Q: The target is an HTH arsR-type domain-containing protein from Eubacteriales. The site mixes exposed hydrophobic side chains with acidic ones, so how does a helical minibinder cover the former while satisfying the charges of the latter?

Target: MYNRCEQRGKPCRLSIIKRKSRSDIICPTLTELSDLFSVLSDSTRIKILSAICISEMCVGDLSEMLDMNQTTVSHQLKILRSTGVVTARRDGKTIYYSLANMIIPEIMRFGTLYLGYY

Starting binder: METERERERRRRRRREAIALGKEMRRLLRENGPGARQELLLRIRREAEKNEEAYKPFRLLLFLFSDEYERLRRRRRQ

In silico complex, binder last:
Amino acid sequence: MYNRCEQRGKPCRLSIIKRKSRSDIICPTLTELSDLFSVLSDSTRIKILSAICISEMCVGDLSEMLDMNQTTVSHQLKILRSTGVVTARRDGKTIYYSLANMIIPEIMRFGTLYLGYY
Amino acid sequence: METERERERRRRRRREAIALGKEMRRLLRENGPGARQELLLRIRREAEKNEEAYKPFRLLLFLFSDEYERLRRRRRQ
Repeated sequence: MYNRCEQRGKPCRLSIIKRKSRSDIICPTLTELSDLFSVLSDSTRIKILSAICISEMCVGDLSEMLDMNQTTVSHQLKILRSTGVVTARRDGKTIYYSLANMIIPEIMRFGTLYLGYY
Repeated sequence: METERERERRRRRRREAIALGKEMRRLLRENGPGARQELLLRIRREAEKNEEAYKPFRLLLFLFSDEYERLRRRRRQ
């Protein structure tokens, strides 16, 4: 009986219900939303994010592109990574940072639209 | 599995982005407010090559322009 239920999709029906109630609807807490805007409220981090929106970059790339001290870049990347805004990929000795979510450029675009700049 | 040609394209895009950023900083420091229009034209030409890259460059240009205006105000003070 149990095996036939699994075979007939009882686990699939539970997966569908879980997917509809859990995976298809994501409701962030107010704290998570506030943390996201706090991360975006720094001009240095906005510069770093803008560069990463164009291409994945390591600390050296960002330092060179933005004329920023590597220690400053590394510190800001740790913040961006800890809040889930960027992700890291290791390639040999180098760590490349990229956006964890492609919605970030849209958030920034809406910010520029709000300011009347385009 | 990423091919070597794909890796080369990614590296080239990264280097081009870095070069553009450095050129934007140089133009804003050396030419002041007049360079903003010239830089916007260059960004539009680059965006014709890659439309998705155009959007982030507009924000980056805005951020560099703010930095220049702050430096100008300090010099006048």

A: Its first helix lays arginines and a lysine along target Glu56, Asp61, Glu64 and Asp67, while its third sets hydrophobic residues against target Ile46, Ile54 and Met108. All structures and binding effects here are computed, not measured. Each step makes substitutions in the parent, the best binder so far.

Q: What does p.Gly21Val/p.Pro56Phe do?

A: It scores above the start and becomes the parent. In helix 1, Val21 rests on target Met65, which glycine only grazed. In helix 3, Phe56 keeps proline's contact with target Ile54 but not Cys53. Better hydrophobic cover may help, though the binder also shifts, pairing its Glu51 with target Arg109.

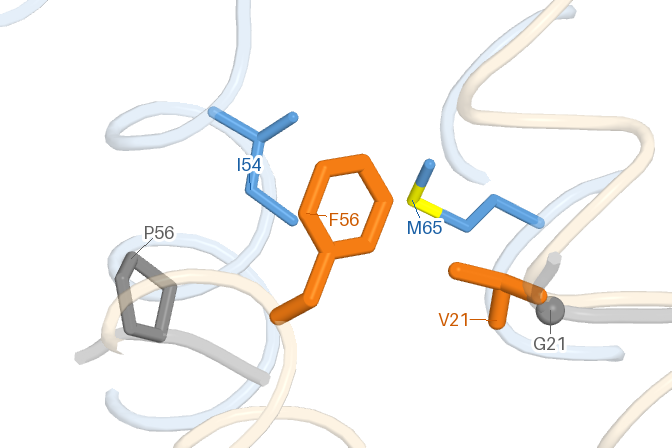
Substitutions p.Gly21Val/p.Pro56Phe near target Ile54 and Met65, with the old binder overlaid on the new pose, old side chains gray, new ones orange and target residues blue. In every panel, a dashed line is a polar contact in that particular model; the text follows the consensus of the predictions, so the two can differ.

Q: And p.Glu48Asp/p.Tyr54Gly/p.Leu59Ala/p.Leu63Ile?

A: This set is expected to enhance affinity and is carried forward. In helix 3, Ala59 keeps only target Ser50 and Ile54 from leucine's broader footprint, Ile63 retains target Leu66 but releases Lys47, and Gly54 gives up target Arg109 and Tyr118. Helix 2's Asp48 reaches target Tyr118, and binder Phe62 gains target Met108, while the Glu51 salt bridge disappears. Less bulk may let helix 3 seat better.

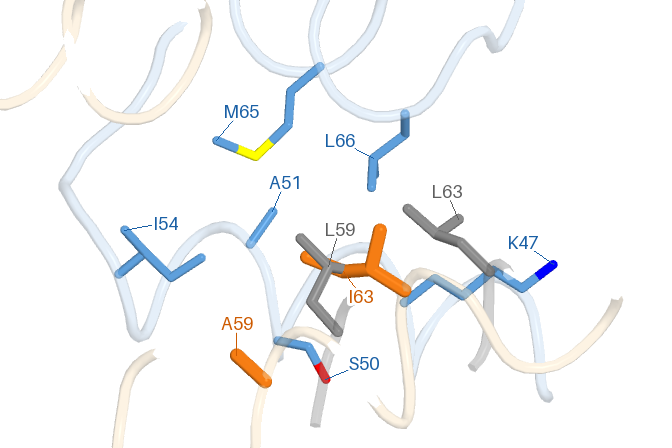
Substitutions p.Leu59Ala/p.Leu63Ile with target Ser50, Ile54 and Leu66.

Q: What about p.Asn50Trp/p.Arg75Ala?

A: It scores below the parent. Neither original residue holds the target steadily. The loop's new Trp50 merely brushes target Ile54 and helix 3's Ala75 stays clear, so the contacts leave the drop unexplained.

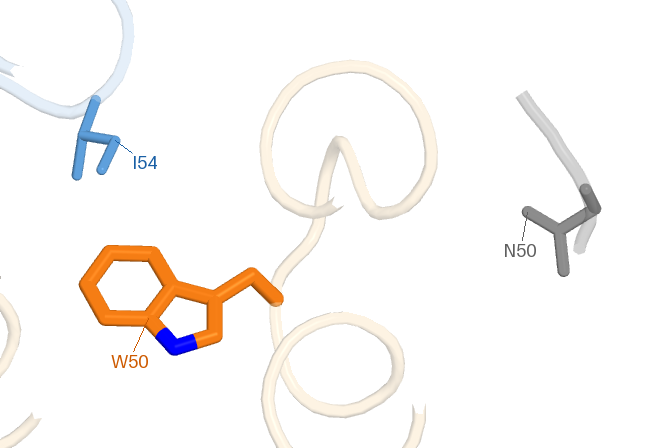
Substitution p.Asn50Trp near target Ile54, with the old binder overlaid.

Q: How does p.Gln37Glu/p.Glu51Gly fare?

A: It is predicted to be advantageous, giving a new parent. Binder position 37, in helix 2, has no lasting contact either way. Glycine in the loop removes a carboxylate close to target Glu106, plausibly relieving repulsion, although neither substitution is tested alone.

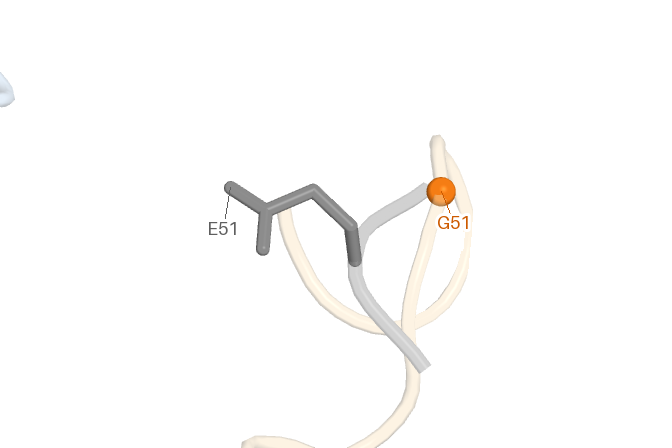
Substitution p.Glu51Gly, with the old binder overlaid and no target residue near enough to draw.

Q: What comes of p.Asn50Trp/p.Arg72Glu?

A: Affinity is expected to fall. Trp50 finds no steady partner, helix 3's Glu72 loses arginine's contact with target Tyr117, and binder Arg44 leaves target Tyr118. Tryptophan is common to this drop and the earlier one, so it may suit the loop poorly.

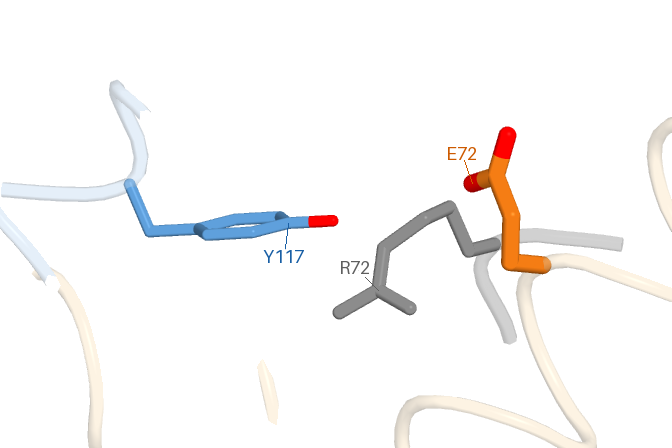
Substitution p.Arg72Glu near target Tyr117.

Q: And p.Asp48Glu/p.Arg75Ala?

A: The pair is predicted to be tolerated, and the parent stays. The longer Glu48 lies against target Tyr118, which aspartate only skims in this parent, without evident benefit. Binder position 75 remains out of contact.

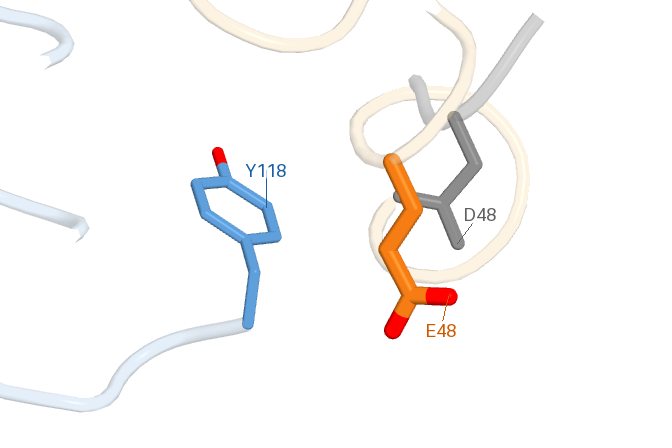
Substitution p.Asp48Glu beside target Tyr118.

Q: What about p.Pro33Leu/p.Lys49Arg?

A: It scores level with the parent and is not kept. These binder positions, in helix 2 and the following loop, have no steady target partner before or after.

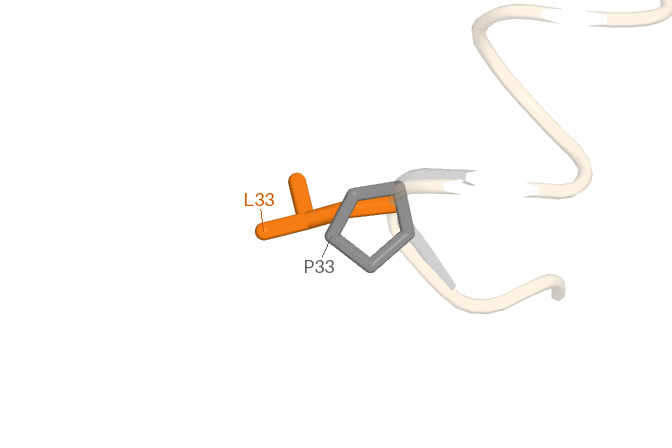
Substitution p.Pro33Leu, with no target residue near enough to draw.

Q: How does p.Arg12Glu/p.Arg72Glu compare?

A: Predicted affinity is essentially unchanged, so the parent stands. Helix 1's position 12 stays out of contact, and Glu72 again lets go of target Tyr117. That contact looks dispensable, which adds to the suspicion of Trp50 earlier.

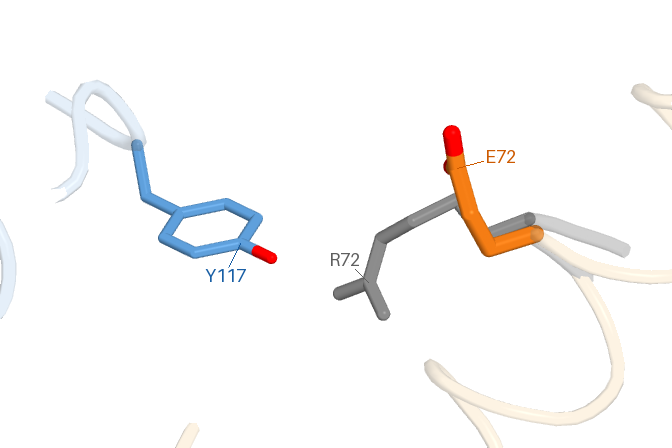
Substitution p.Arg72Glu near target Tyr117.

Q: What does p.Arg29Phe/p.Leu61Phe do?

A: It is predicted to be damaging. In helix 1, Phe29 forfeits the salt bridge to target Asp67 and finds no replacement. In helix 3, Phe61 contacts target Tyr117 where leucine met Tyr118. The lost charge pair is a plausible cause, but either substitution could contribute.

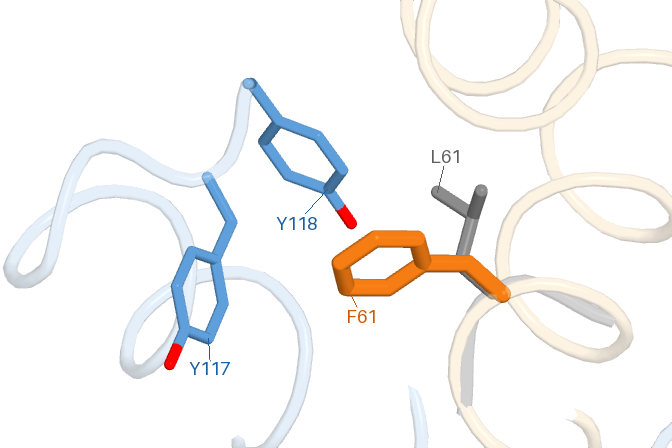
Substitution p.Leu61Phe with target Tyr117 and Tyr118.

Q: And p.Lys55Asp/p.Phe62Asp, both in helix 3?

A: These score below the parent. Asp55 loses lysine's faint contacts with target Cys53 and Met102. Phe62 spans target Ile46, Ser50, Met108 and Thr112, whereas Asp62 reaches only the first two. Its new hydrogen bond to Ser50 probably cannot repay placing a charge on a largely nonpolar patch.

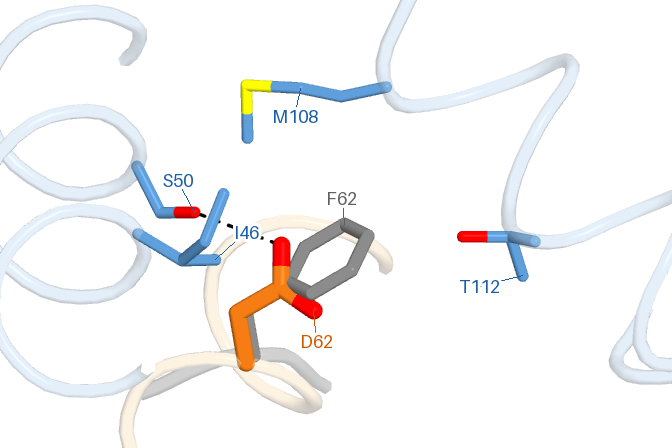
Substitution p.Phe62Asp with target Ile46, Ser50, Met108 and Thr112.

Q: What happens with p.Ile18Leu/p.Lys22Arg/p.Asp48Glu/p.Ile63Val?

A: It scores far below the parent. In helix 1, Leu18 keeps target Asp61 and Met65 but loses Glu64, while Arg22 retains the salt bridge to Glu64 without lysine's packing. Glu48 meets target Tyr118 and Val63 still touches target Leu66. Binder Arg14 and Arg25 also lose packing. Small losses may add up, but the contacts hardly explain so large a fall.

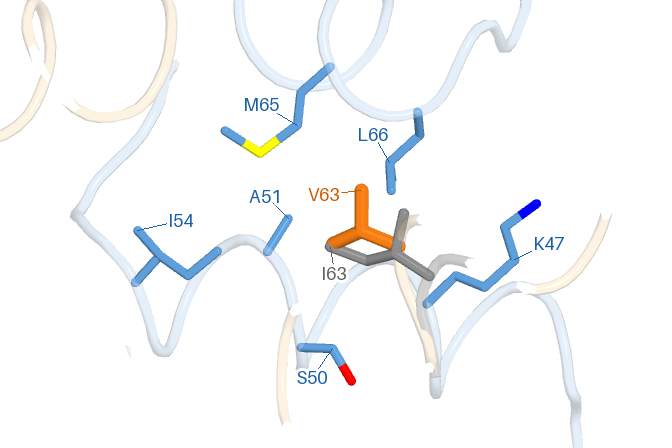
Substitution p.Ile63Val with target Ile54, Met65 and Leu66.

Q: What about p.Arg25Ile/p.Asp48Glu?

A: A large reduction in affinity is expected. Helix 1's Arg25 hydrogen-bonds to the backbone of target Met65 and lies along Leu66 and Asp67. Isoleucine cannot donate that bond and only grazes Met65. Glu48 contacts target Tyr118 as it did when tolerated, so Ile25 is the likelier cause.

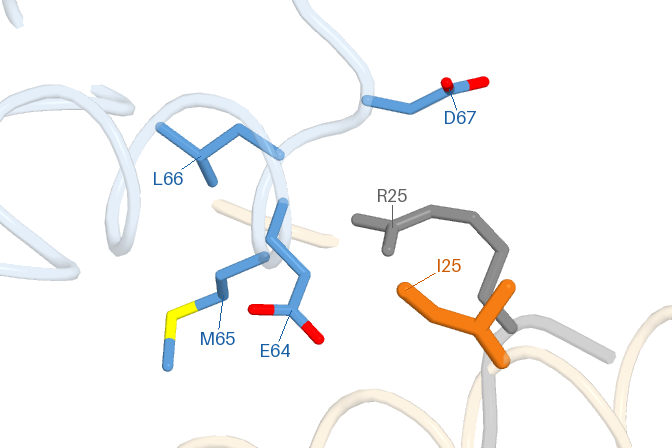
Substitution p.Arg25Ile with target Met65, Leu66 and Asp67.

Q: And p.Arg25Lys/p.Arg72Asp?

A: This pair is predicted to be damaging. Lys25 bonds to the backbone of target Glu64 and Met65 and pairs with Asp67, but arginine's packing goes, as does binder Arg29's salt bridge. Asp72 scarcely reaches target Tyr117. Positive charge alone may not replace arginine's broad, flat end at 25.

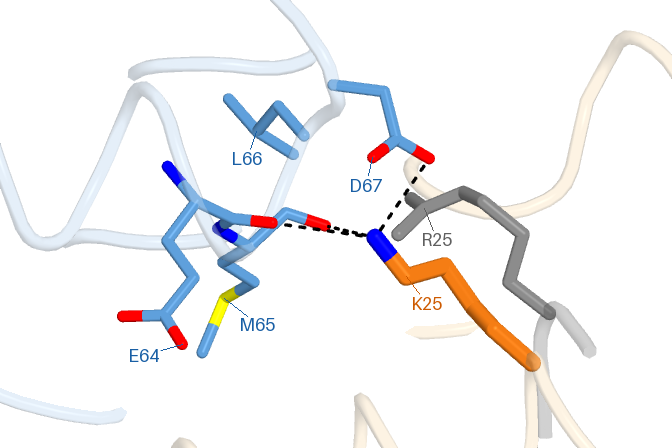
Substitution p.Arg25Lys with target Glu64, Met65 and Asp67.

Q: How does p.Lys22Phe/p.Arg29Lys/p.Ala59His/p.Ile63Pro fare?

A: It scores far below the parent. No reliable binding arrangement emerges, so new contacts cannot be read. Phenylalanine removes the charge facing target Glu64, lysine shortens the partner of target Asp67, histidine adds bulk near target Ser50 and Ile54, and proline may distort helix 3 beside target Leu66. Any could contribute.

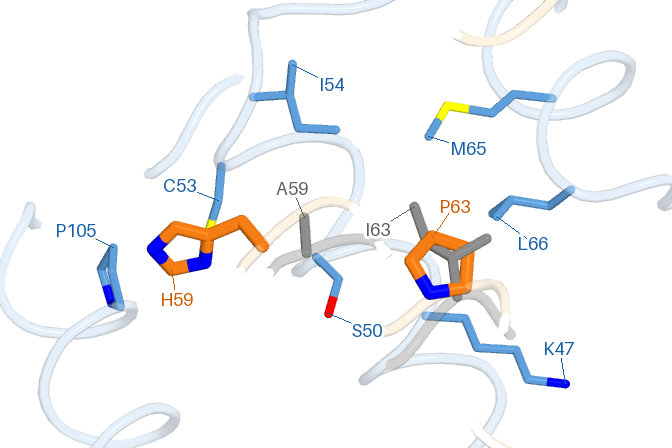
Substitutions p.Ala59His/p.Ile63Pro with target Ser50, Ile54 and Leu66.

Q: What does p.Val21Leu/p.Ala59Lys do?

A: It is expected to reduce affinity sharply. Leu21 adds target Ile54 to valine's Met65 contact, and Lys59 keeps target Ile54 while trading Ser50 for Cys53. Binder Arg10 loses its salt bridge to target Glu56. The larger side chains may crowd the interface, consistent with the earlier gain that included Ala59.

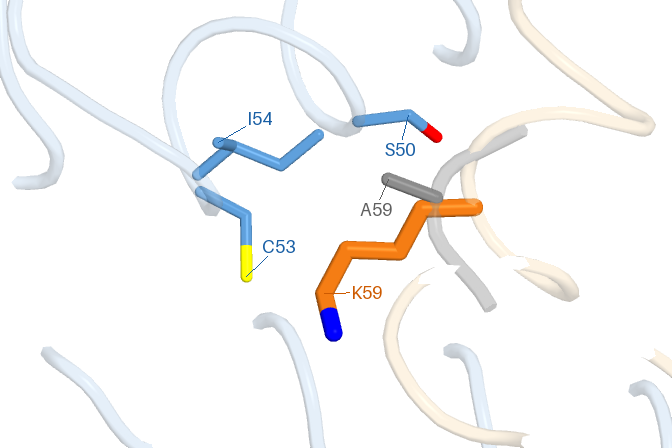
Substitution p.Ala59Lys with target Ser50, Cys53 and Ile54.

Q: And p.Arg10Gln/p.Asp48Ser/p.Phe56Lys/p.Leu61Met?

A: The set is predicted to be tolerated and is not adopted. Helix 1's Gln10 swaps the salt bridge to target Glu56 for a hydrogen bond and avoids the like charge of target Arg89, though binder Arg14 now approaches it. Ser48 contacts target Tyr118, and Met61 adds Tyr117 to Tyr118. Lys56 leaves target Ile54, which binder Ala17 picks up. Binder Arg25 loses packing too, so gains and losses may cancel.

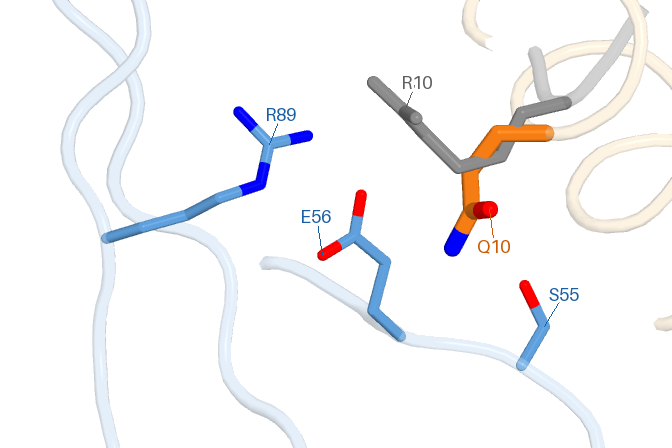
Substitution p.Arg10Gln with target Glu56 and Arg89.

Q: What about p.Arg14Asn/p.Arg25Asn/p.Phe62Leu/p.Ile63Met?

A: Together they are predicted to be severely damaging. Helix 1's Asn14 hydrogen-bonds to target Ser55, Glu56 and Asp61, but surrenders arginine's salt bridges and its hold on target Met57 and Tyr96. Asn25 has no steady contact, and Leu62 no longer reaches target Met108 or Thr112. Met63 spreads from target Leu66 onto Ser50, Ala51, Ile54 and Met65, apparently without compensating.

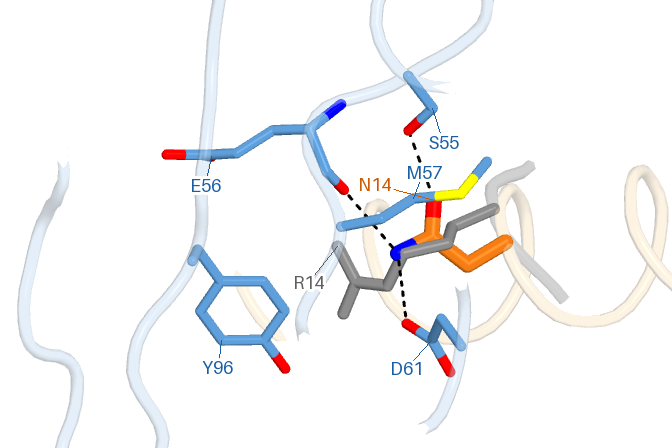
Substitution p.Arg14Asn with target Ser55, Glu56, Asp61 and Tyr96.

Q: What comes of p.Arg25Glu/p.Arg44Ala/p.Leu61Lys/p.Arg72Glu?

A: It scores far below the parent. Glu25 puts a negative charge beside target Asp67, and binder Lys22 and Arg29 lose their salt bridges. Helix 2's Ala44 leaves target Tyr118, Lys61 trades packing on that tyrosine for a bond to its backbone, and Glu72 only skims target Tyr117. Repulsion at 25 probably contributes, though it is not isolated.

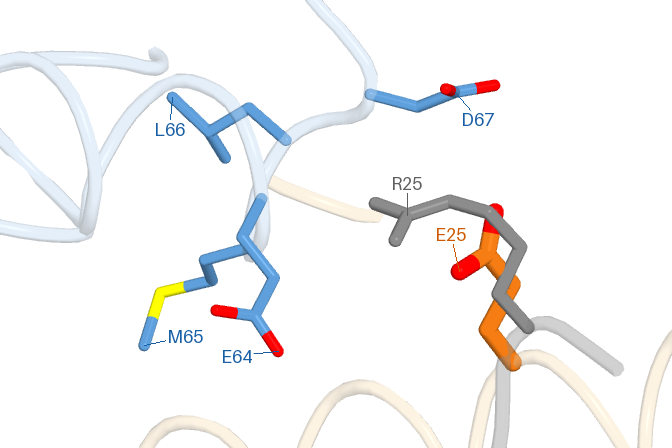
Substitution p.Arg25Glu with target Met65, Leu66 and Asp67.

Q: And p.Ala17Phe/p.Val21Ile, both in helix 1?

A: Affinity is expected to decrease. Where alanine brushes target Ile54 and Met65, Phe17 presses on both, plus Ala51 and Met57. Ile21 keeps valine's contact with target Met65. Crowding is possible, but the added contacts give no clear explanation.

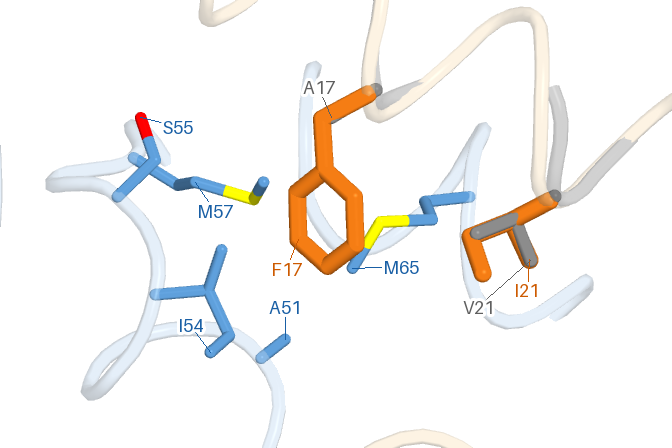
Substitutions p.Ala17Phe/p.Val21Ile with target Ala51, Ile54, Met57 and Met65.

Q: Which design is best overall?

A: The parent from the fourth step scores far above the start, with a confidently predicted interface. It carries p.Gly21Val/p.Gln37Glu/p.Glu48Asp/p.Glu51Gly/p.Tyr54Gly/p.Pro56Phe/p.Leu59Ala/p.Leu63Ile.

Final binder: METERERERRRRRRREAIALVKEMRRLLRENGPGAREELLLRIRREADKNGEAGKFFRALLFIFSDEYERLRRRRRQ

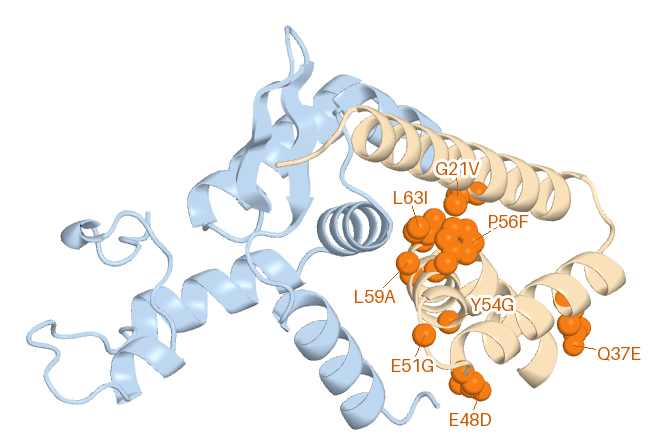
The final complex, with the target pale blue, the binder pale orange and side chains that differ from the start as orange spheres.

Q: What does this target want from a binder?

A: The predictions favor long, positive side chains along helix 1: Arg14 for target Glu56 and Asp61, Lys22 for target Glu64, and Arg29 for target Asp67. Arg25, bonded to the target's Met65 backbone, has the strongest support, since every design replacing it scores lower.

Alongside these, they favor hydrophobic residues of measured size: Ile18 and Val21 on target Met65, small Ala59 against target Ser50 and Ile54, Ile63 on target Leu66, and aromatic Phe62 across target Ile46, Met108 and Thr112. Binder Asp66 pairs with target Lys47, though it is never varied. Binder positions 10, 48, 56 and 72 appear more forgiving.

Because substitutions come in groups, individual preferences remain inferences. The predictions argue against acids at binder positions 25, 51 and 62, extra bulk at 17, 21 and 59, tryptophan at 50, and proline at 63 within helix 3.